An antibody Fv against a helix-turn-helix regulator

The starting design was an antibody Fv set against a helix-turn-helix transcriptional regulator from Bacteroidota. All structures and binding outcomes here were computed, not measured.

Target: MKSNLKYNRIKIVLLEQERSSKWLSERINKDKSTVSRWCTNDMQPSVETLFQIAEALNVSPKDLLNDLFVQENS

Starting design: VH: QVQLQQSGPEDVKPGASVKISCKASGYSFTDEEEGINWVKQSPGKGLEWLAHIVVTGKATYNPSLKSRATLTVDKSSSTVYLELRSLTSEDSSVYYCARFNVEEDLGKLQYWGQGTTVTVSS VL: DIVMTQTPSSLPVSLGDQASISCRSSQSLLYSDGNSDLEWYLQKPGQSPKLLIYKGSNRFSGVPDRFSGSGSGTDFTLKISRVEAEDLGIYYCFQDEQRPYTFGAGTKLELK

Backbone model:
Amino acid sequence: MKSNLKYNRIKIVLLEQERSSKWLSERINKDKSTVSRWCTNDMQPSVETLFQIAEALNVSPKDLLNDLFVQENS
Amino acid sequence: QVQLQQSGPEDVKPGASVKISCKASGYSFTDEEEGINWVKQSPGKGLEWLAHIVVTGKATYNPSLKSRATLTVDKSSSTVYLELRSLTSEDSSVYYCARFNVEEDLGKLQYWGQGTTVTVSS
Amino acid sequence: DIVMTQTPSSLPVSLGDQASISCRSSQSLLYSDGNSDLEWYLQKPGQSPKLLIYKGSNRFSGVPDRFSGSGSGTDFTLKISRVEAEDLGIYYCFQDEQRPYTFGAGTKLELK
């Protein structure tokens, strides 16, 4: 049984940049199926790949991660 | 049968603000693939891309707006709002909203609203 | 910013003529699948712009086959094989590869 936790927000950042998952796969030279699995959180990119994604989208690598454990402090 | 219905024309004075609405129907606006782009057309002039907002509420603006614009989204009513502040006569234009879906591969301005005329007169 | 240079600015025609409109981008718009991030729009008098061609050469749904888009990278052409009265208006090219997205200045297709 795998977790339903959404560790990454790659799909959301792509949307906010108006870039398709196809665009990302071509920009960083990865298979479309691999990028699709990142977008659904069925699979996670390596840390190195996360930095490549961030560079392609011109965002901080931390913008590609959900704040799963932070919301309890205001 | 995608439709984007914009609010009616606005006549305002220099220095005022205006808020234009764009209501989406005929498709699911709440999908994490959907957004709205805004385009300005000045009288007798061409088209200028202004900004986009996506269903998450994140907006990106053309620097030409000089921070005078705010986009917001109300997901419950499938409506996007463009607020323009500190209006001058140069802001007298027709403003269009246009649908975008990131995965449909049809460009960023797939379907257009009917336009909203803003007239800034002294 | 990517500058879109559109020529001519005005194109007078007779009905039934072939028409050709050129658009050049200051940077390549080529997508890896061989398409380019370039669209063509027609704005008829009193109407919103309508999508004609997407990704350089693909006709949008309902667009007659007398419209064709060609070119790749930086140089693009829209052709109308036989101009009809409903084709009159202002044609714009548009790049959506890089923000800010930018339009050409427009080409007015009008009767002689």
């Amino acid at each position: 049984m795998k977790s339903n936790l959404k560790y990454n927000r790659i799909k959301i950042v792509l949307l906010e940049q108006e870039r398709s998952s196809k665009w990302l796969s071509e920009r960083i030279n990865k298979d479309k199926s691999t990028v699709s699995r990142w977008c659904t959180n069925d699979m996670q990119p390596s840390v190195e790949t996360l930095f490549q994604i961030a560079e392609a989208l011109n965002v901080s690598p931390k913008d590609l991660l959900n704040d799963l454990f932070v919301q309890e402090n205001s | 049968q995608v439709q984007l219905q914009q609010s009616g024309p606005e006549d305002v004075k220099p220095g005022a603000s205006v808020k234009i609405s764009c209501k989406a129907s005929g498709y699911s606006f709440t999908d994490e693939e959907e957004g709205i782009n805004w385009v300005k057309q000045s009288p007798g002039k061409g088209l200028e891309w202004l900004a986009h907002i996506v269903v998450t509420g994140k907006a990106t603006y053309n620097p030409s707006l000089k921070s005078r614009a705010t986009l917001t989204v109300d997901k419950s009513s499938s409506t996007v709002y463009l607020e323009l502040r500190s209006l001058t006569s140069e802001d007298s234009s027709v403003y269009y909203c246009a649908r975008f879906n990131v995965e449909e591969d049809l460009g960023k301005l797939q379907y257009w609203g009917q336009g909203t005329t803003v007239t800034v007169s002294s | 910013d990517i500058v879109m240079t559109q020529t001519p600015s005005s194109l007078p025609v007779s009905l039934g003529d072939q028409a050709s409109i050129s658009c050049r981008s200051s940077q390549s718009l080529l997508y890896s699948d061989g398409n380019s991030d370039l669209e063509w729009y027609l704005q008829k008098p009193g109407q919103s712009p309508k999508l004609l061609i997407y990704k350089g050469s693909n006709r949008f749904s309902g667009v007659p086959d007398r419209f064709s888009g060609s070119g790749s990278g930086t140089d693009f052409t829209l052709k109308i094989s036989r101009v009809e009265a409903e084709d009159l208006g202002i044609y714009y090219c548009f790049q959506d590869e890089q923000r800010p997205y930018t339009f050409g200045a427009g080409t007015k297709l009008e009767l002689k």

Residues are numbered sequentially along each chain, not by an antibody scheme. The Fv sat over a target loop, Glu18 to Ser20, and its flanking helices. Heavy-chain Asn37 and light-chain Tyr101 hydrogen-bonded to target Glu18, while heavy-chain His52, Phe100, Val102 and Lys108 packed around it. The light chain also reached target Gln17, Arg19 and Trp23.

The first candidate combined heavy-chain K58R + light-chain R99K, and its predicted hold on the target stayed about the same. Heavy-chain Arg58 lay against target Glu16 as lysine had. Light-chain Lys99 gave up arginine's hydrogen bonds to target Gln17, suggesting that these were dispensable here. The starting design remained the running best.

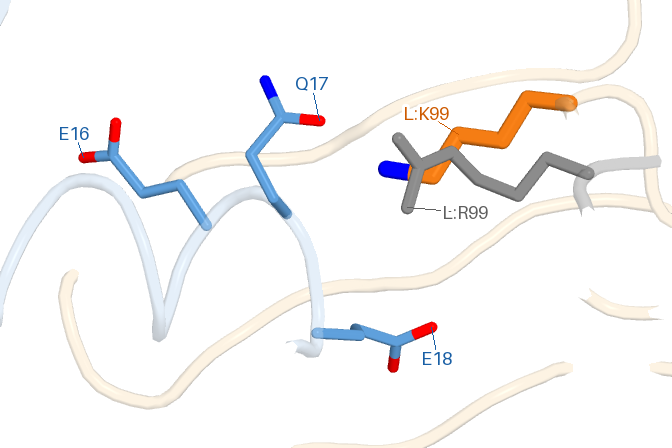
Light-chain R99K near target Glu16, Gln17 and Glu18, with the old side chain gray, the new one orange and target residues blue. Dashes in these pictures mark polar contacts in a single prediction; a bond that most other predictions lack is treated as absent in the text.

As a variant of the running best, heavy-chain N37D + K58R + light-chain S32H was a far weaker predicted binder. It could not be placed reliably on the target. Heavy-chain Asn37 had hydrogen-bonded to target Glu18, which aspartate would probably repel, though light-chain His32 might also have crowded target Glu26.

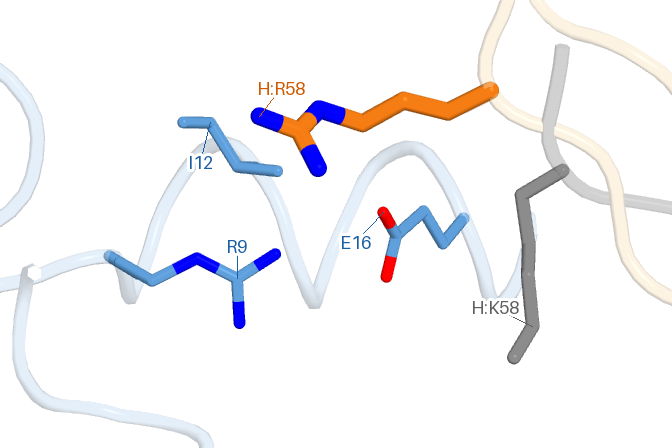
Heavy-chain K58R with target Arg9, Ile12 and Glu16.

Carrying heavy-chain E32D + E33L + V55I, the binder was expected to attach less firmly. Shortening heavy-chain Glu32 removed its packing against target Ile12. The new leucine and isoleucine only grazed the target, as their predecessors had, so their hydrophobic surface apparently bought little.

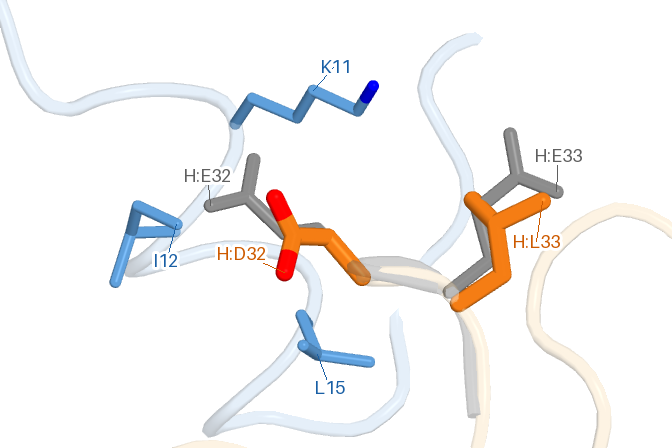
Heavy-chain E32D + E33L with target Lys11, Ile12 and Leu15.

Judged against the running best, light-chain S32A + R99Y conferred greatly diminished predicted binding. No dependable pose emerged. Light-chain Ser32 had rested against target Glu26 and Arg99 had bonded to target Gln17; either the lost hydroxyl or the rigid, uncharged ring could have been responsible.

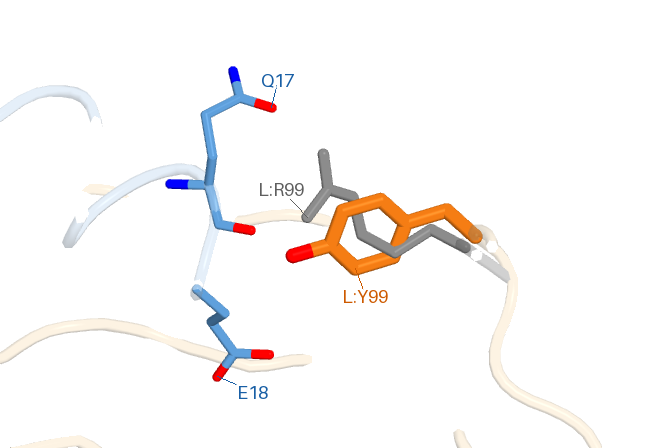
Light-chain R99Y, overlaid on the earlier pose, with target Gln17 and Glu18.

With heavy-chain K108Y alone, the model indicated a much weaker binder than the running best. Its position on the target became uncertain. The lysine had lain against target Glu18, and a bulky neutral ring presumably suited that enclosed acid poorly.

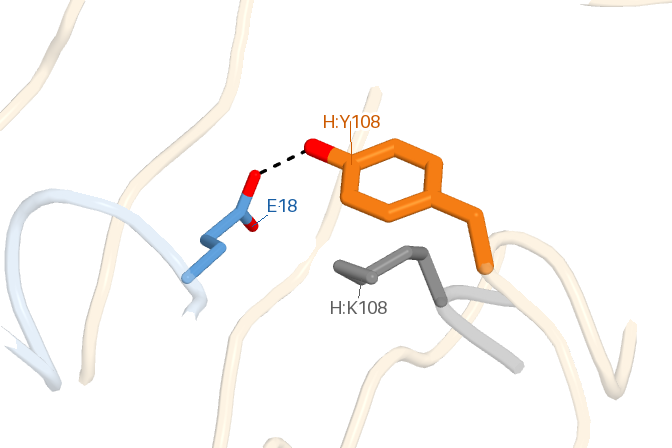
Heavy-chain K108Y with target Glu18.

When heavy-chain N37R + light-chain E97Y were present, the predicted hold loosened sharply. Again there was no trustworthy pose. The changes replaced a hydrogen-bond partner of target Glu18 and a salt-bridge partner of target Arg19. Arginine complemented the acid in charge but may have been too long for the space.

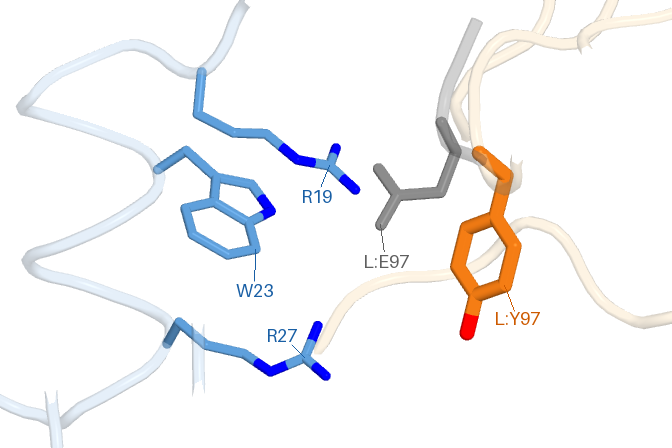
Light-chain E97Y, overlaid on the earlier pose, with target Arg19, Trp23 and Arg27.

The light-chain Y101L candidate was a weaker computed binder than the running best. Tyrosine had hydrogen-bonded to target Glu18, whereas leucine made no lasting contact. A carboxylate shielded from water needs donors, which probably explains the cost.

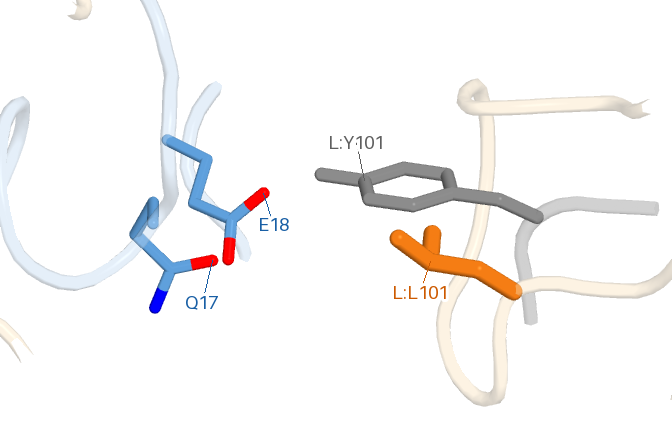
Light-chain Y101L with target Gln17 and Glu18.

Bearing heavy-chain H52Y + V55W + light-chain R99H, the Fv was predicted to attach less firmly. Heavy-chain Tyr52 still packed against target Glu18, but Trp55 found no stable partner. Light-chain His99 traded the bonds to target Gln17 for one to Glu18, and light-chain Glu97 lost its salt bridge to target Arg19.

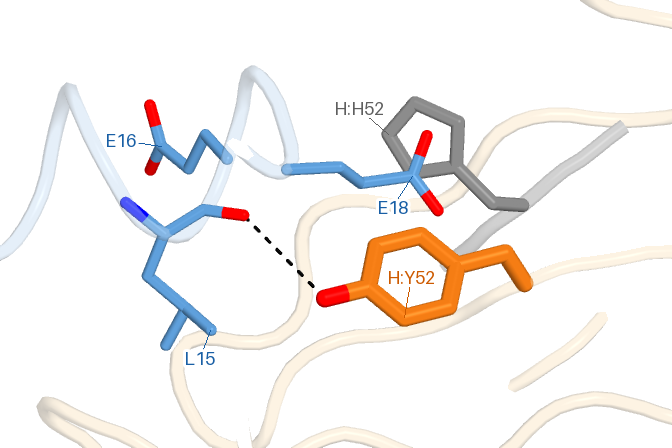
Heavy-chain H52Y with target Leu15, Glu16 and Glu18.

Against the running best, heavy-chain F100K greatly diminished modelled binding. Phenylalanine had packed against target Glu18; lysine scarcely reached it, and heavy-chain Val102 lost its packing on target Leu15 and Glu18. The ring seemed to form a wall that an opposite charge could not replace.

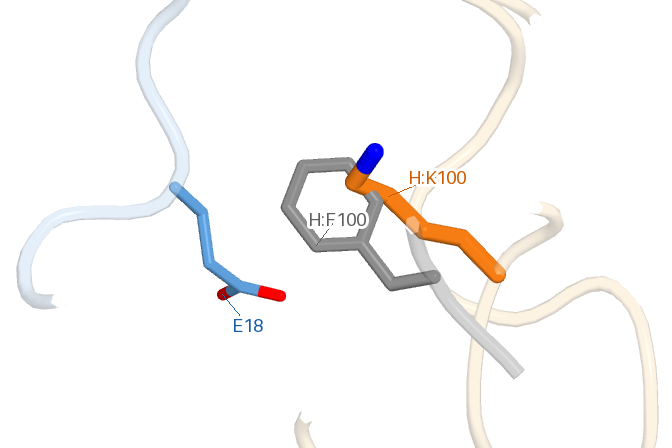
Heavy-chain F100K with target Glu18.

Carrying heavy-chain G35S + light-chain L30Q, the candidate was a stronger predicted binder and became the running best. Neither original residue had held a contact. Heavy-chain Ser35 added a hydrogen bond to target Glu18, while light-chain Gln30 just brushed target Arg27. The small new donor was the likelier cause, though it was not tested alone.

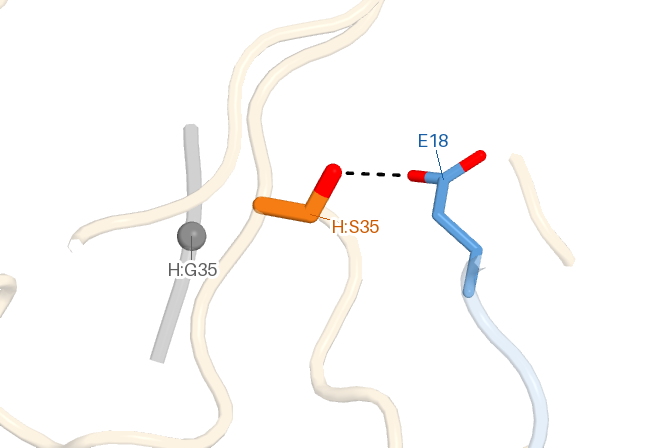
Heavy-chain G35S with target Glu18.

With heavy-chain V102I + light-chain E97Y present, the computed hold loosened. The isoleucine kept valine's packing on target Leu15, Glu18 and Arg19 and added Ser20. The tyrosine, however, gave up glutamate's backbone hydrogen bond to target Arg19 and its salt bridge, by then with Arg27. Losing an acid between two arginines was the more plausible liability.

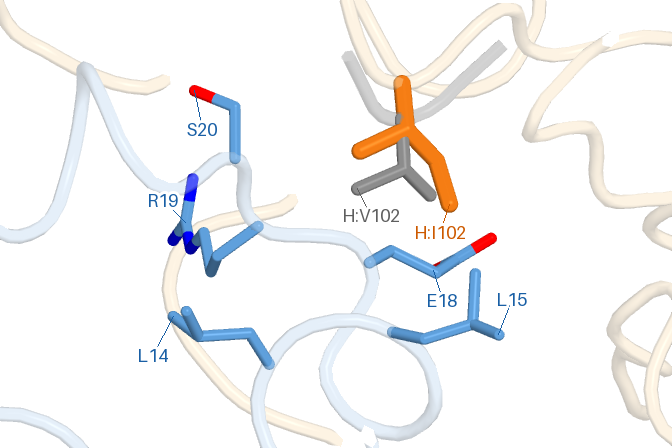
Heavy-chain V102I with target Leu15, Glu18, Arg19 and Ser20.

As a variant of the running best, heavy-chain K58Y was a stronger predicted binder, and it was carried forward. Tyrosine packed against target Glu16 as lysine had, perhaps offering a broader, firmer surface. Heavy-chain His52 gained a hydrogen bond to the backbone of that glutamate and light-chain Ser32 one to target Glu26, although backbone bonds to target Glu18 and Arg19 lapsed.

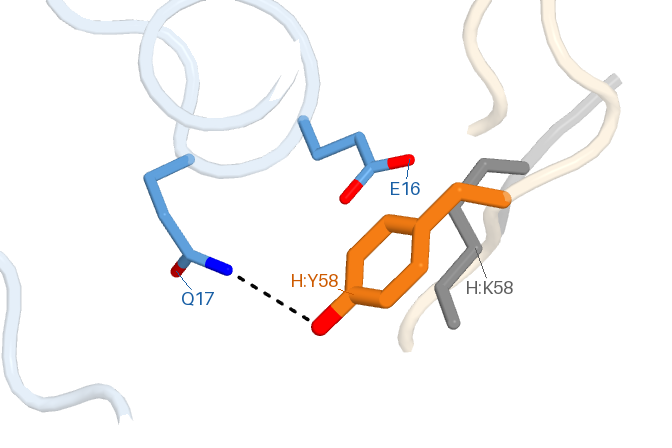
Heavy-chain K58Y with target Glu16 and Gln17.

Carrying heavy-chain E34D + N37D + Y58V, the Fv was expected to attach far less firmly. No pose was convincing. Aspartate again replaced a donor to target Glu18, and valine probably covered less of target Glu16 than tyrosine had. Heavy-chain Glu34 had made only a glancing contact with target Leu15.

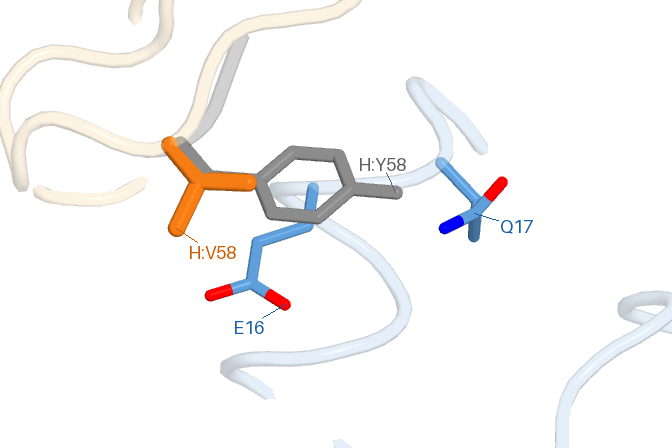
Heavy-chain Y58V, overlaid on the earlier pose, with target Glu16 and Gln17.

Judged against the running best, light-chain Y31K + R99F conferred much poorer predicted binding. Light-chain Tyr31 had packed on target Trp23, whereas lysine brought a positive charge close to target Arg19. Light-chain Phe99 still lay against target Gln17 but lost arginine's hydrogen bonds there and the salt bridge it had since formed with target Glu18.

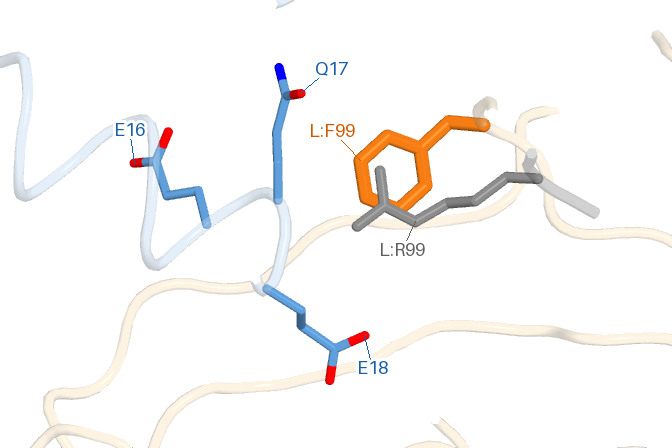
Light-chain R99F with target Glu16, Gln17 and Glu18.

With heavy-chain A59S + V102I + light-chain D33K, the model indicated a stronger binder, which became the running best. The isoleucine touched the same target residues as valine, and the other two positions had no stable contact before or after. Elsewhere, hydrogen bonds formed to target Glu18, Arg19 and Trp23 while some packing was lost. The contacts did not reveal which change helped.

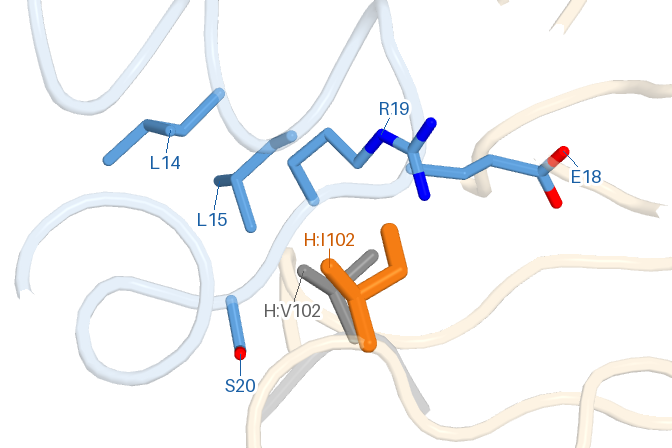
Heavy-chain V102I with target Leu15, Glu18, Arg19 and Ser20.

Given heavy-chain E103K + light-chain Y31E, the predicted hold loosened greatly. Heavy-chain Glu103 had formed a salt bridge with target Lys11 and hydrogen bonds with Ser21, and light-chain Tyr31 had packed on target Trp23 and Glu26. Both replacements lost contact, plausibly because each now faced a like charge.

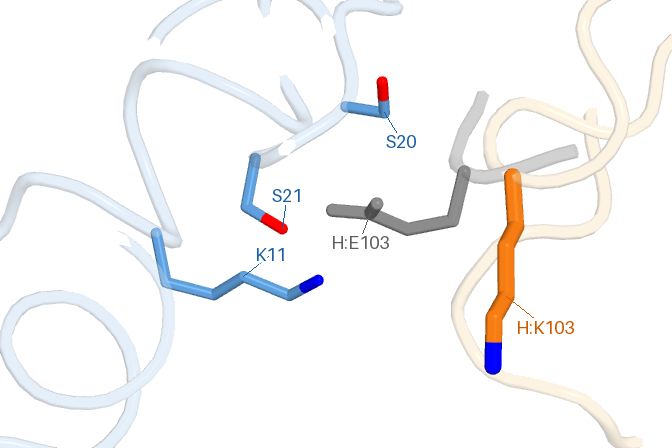
Heavy-chain E103K with target Lys11, Ser20 and Ser21.

The light-chain Y31F + K55I candidate was a weaker predicted binder than the running best. Phenylalanine preserved the packing on target Trp23 and Glu26, while isoleucine lost lysine's faint touch on Trp23. Heavy-chain Glu103 also lost its bridge to target Lys11, but these shifts gave no clear explanation.

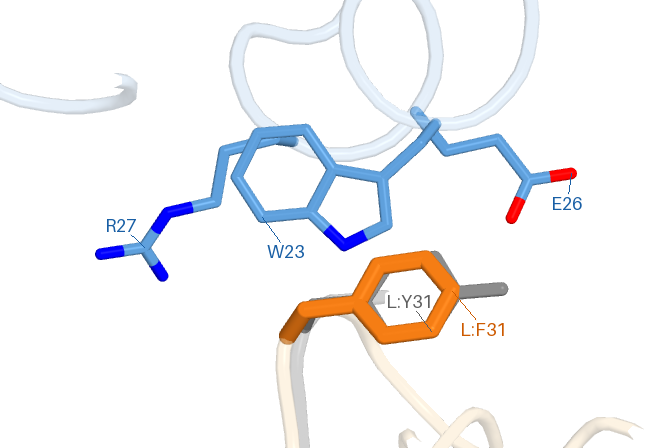
Light-chain Y31F with target Trp23, Glu26 and Arg27.

The best design overall carried heavy-chain G35S + K58Y + A59S + V102I and light-chain L30Q + D33K. It was predicted to bind far better than the start, with a confidently modelled interface.

Final design: VH: QVQLQQSGPEDVKPGASVKISCKASGYSFTDEEESINWVKQSPGKGLEWLAHIVVTGYSTYNPSLKSRATLTVDKSSSTVYLELRSLTSEDSSVYYCARFNIEEDLGKLQYWGQGTTVTVSS VL: DIVMTQTPSSLPVSLGDQASISCRSSQSLQYSKGNSDLEWYLQKPGQSPKLLIYKGSNRFSGVPDRFSGSGSGTDFTLKISRVEAEDLGIYYCFQDEQRPYTFGAGTKLELK

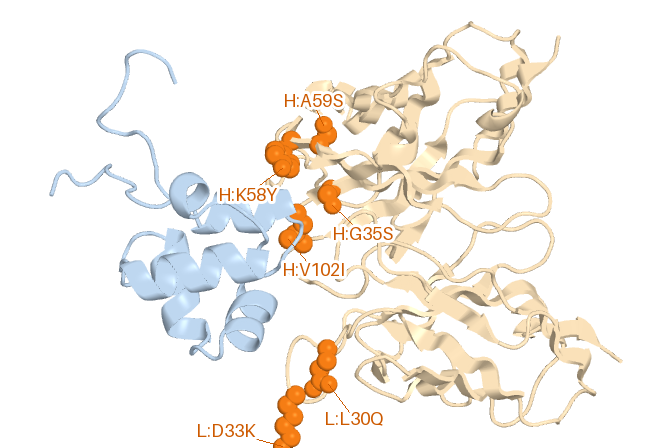
The final complex, with the target pale blue, the binder pale orange and side chains that differ from the start as orange spheres.

The predictions favored, above all, a close-fitting site for target Glu18: neutral donors at heavy-chain Ser35 and Asn37 and light-chain Tyr101, with heavy-chain Phe100 and Lys108 alongside. They also favored tyrosine at heavy-chain 58 against target Glu16, and a branched hydrophobic residue at heavy-chain 102 against target Leu15. Evidence from combined changes supported an acid at heavy-chain 103 facing target Lys11 and Ser21, glutamate at light-chain 97 near target Arg19, tyrosine at light-chain 31 on target Trp23, and arginine or lysine at light-chain 99 beside target Gln17. They argued against acids or added bulk around target Glu18, rings at light-chain 99, and exchanging well-packed aromatic residues for charged ones.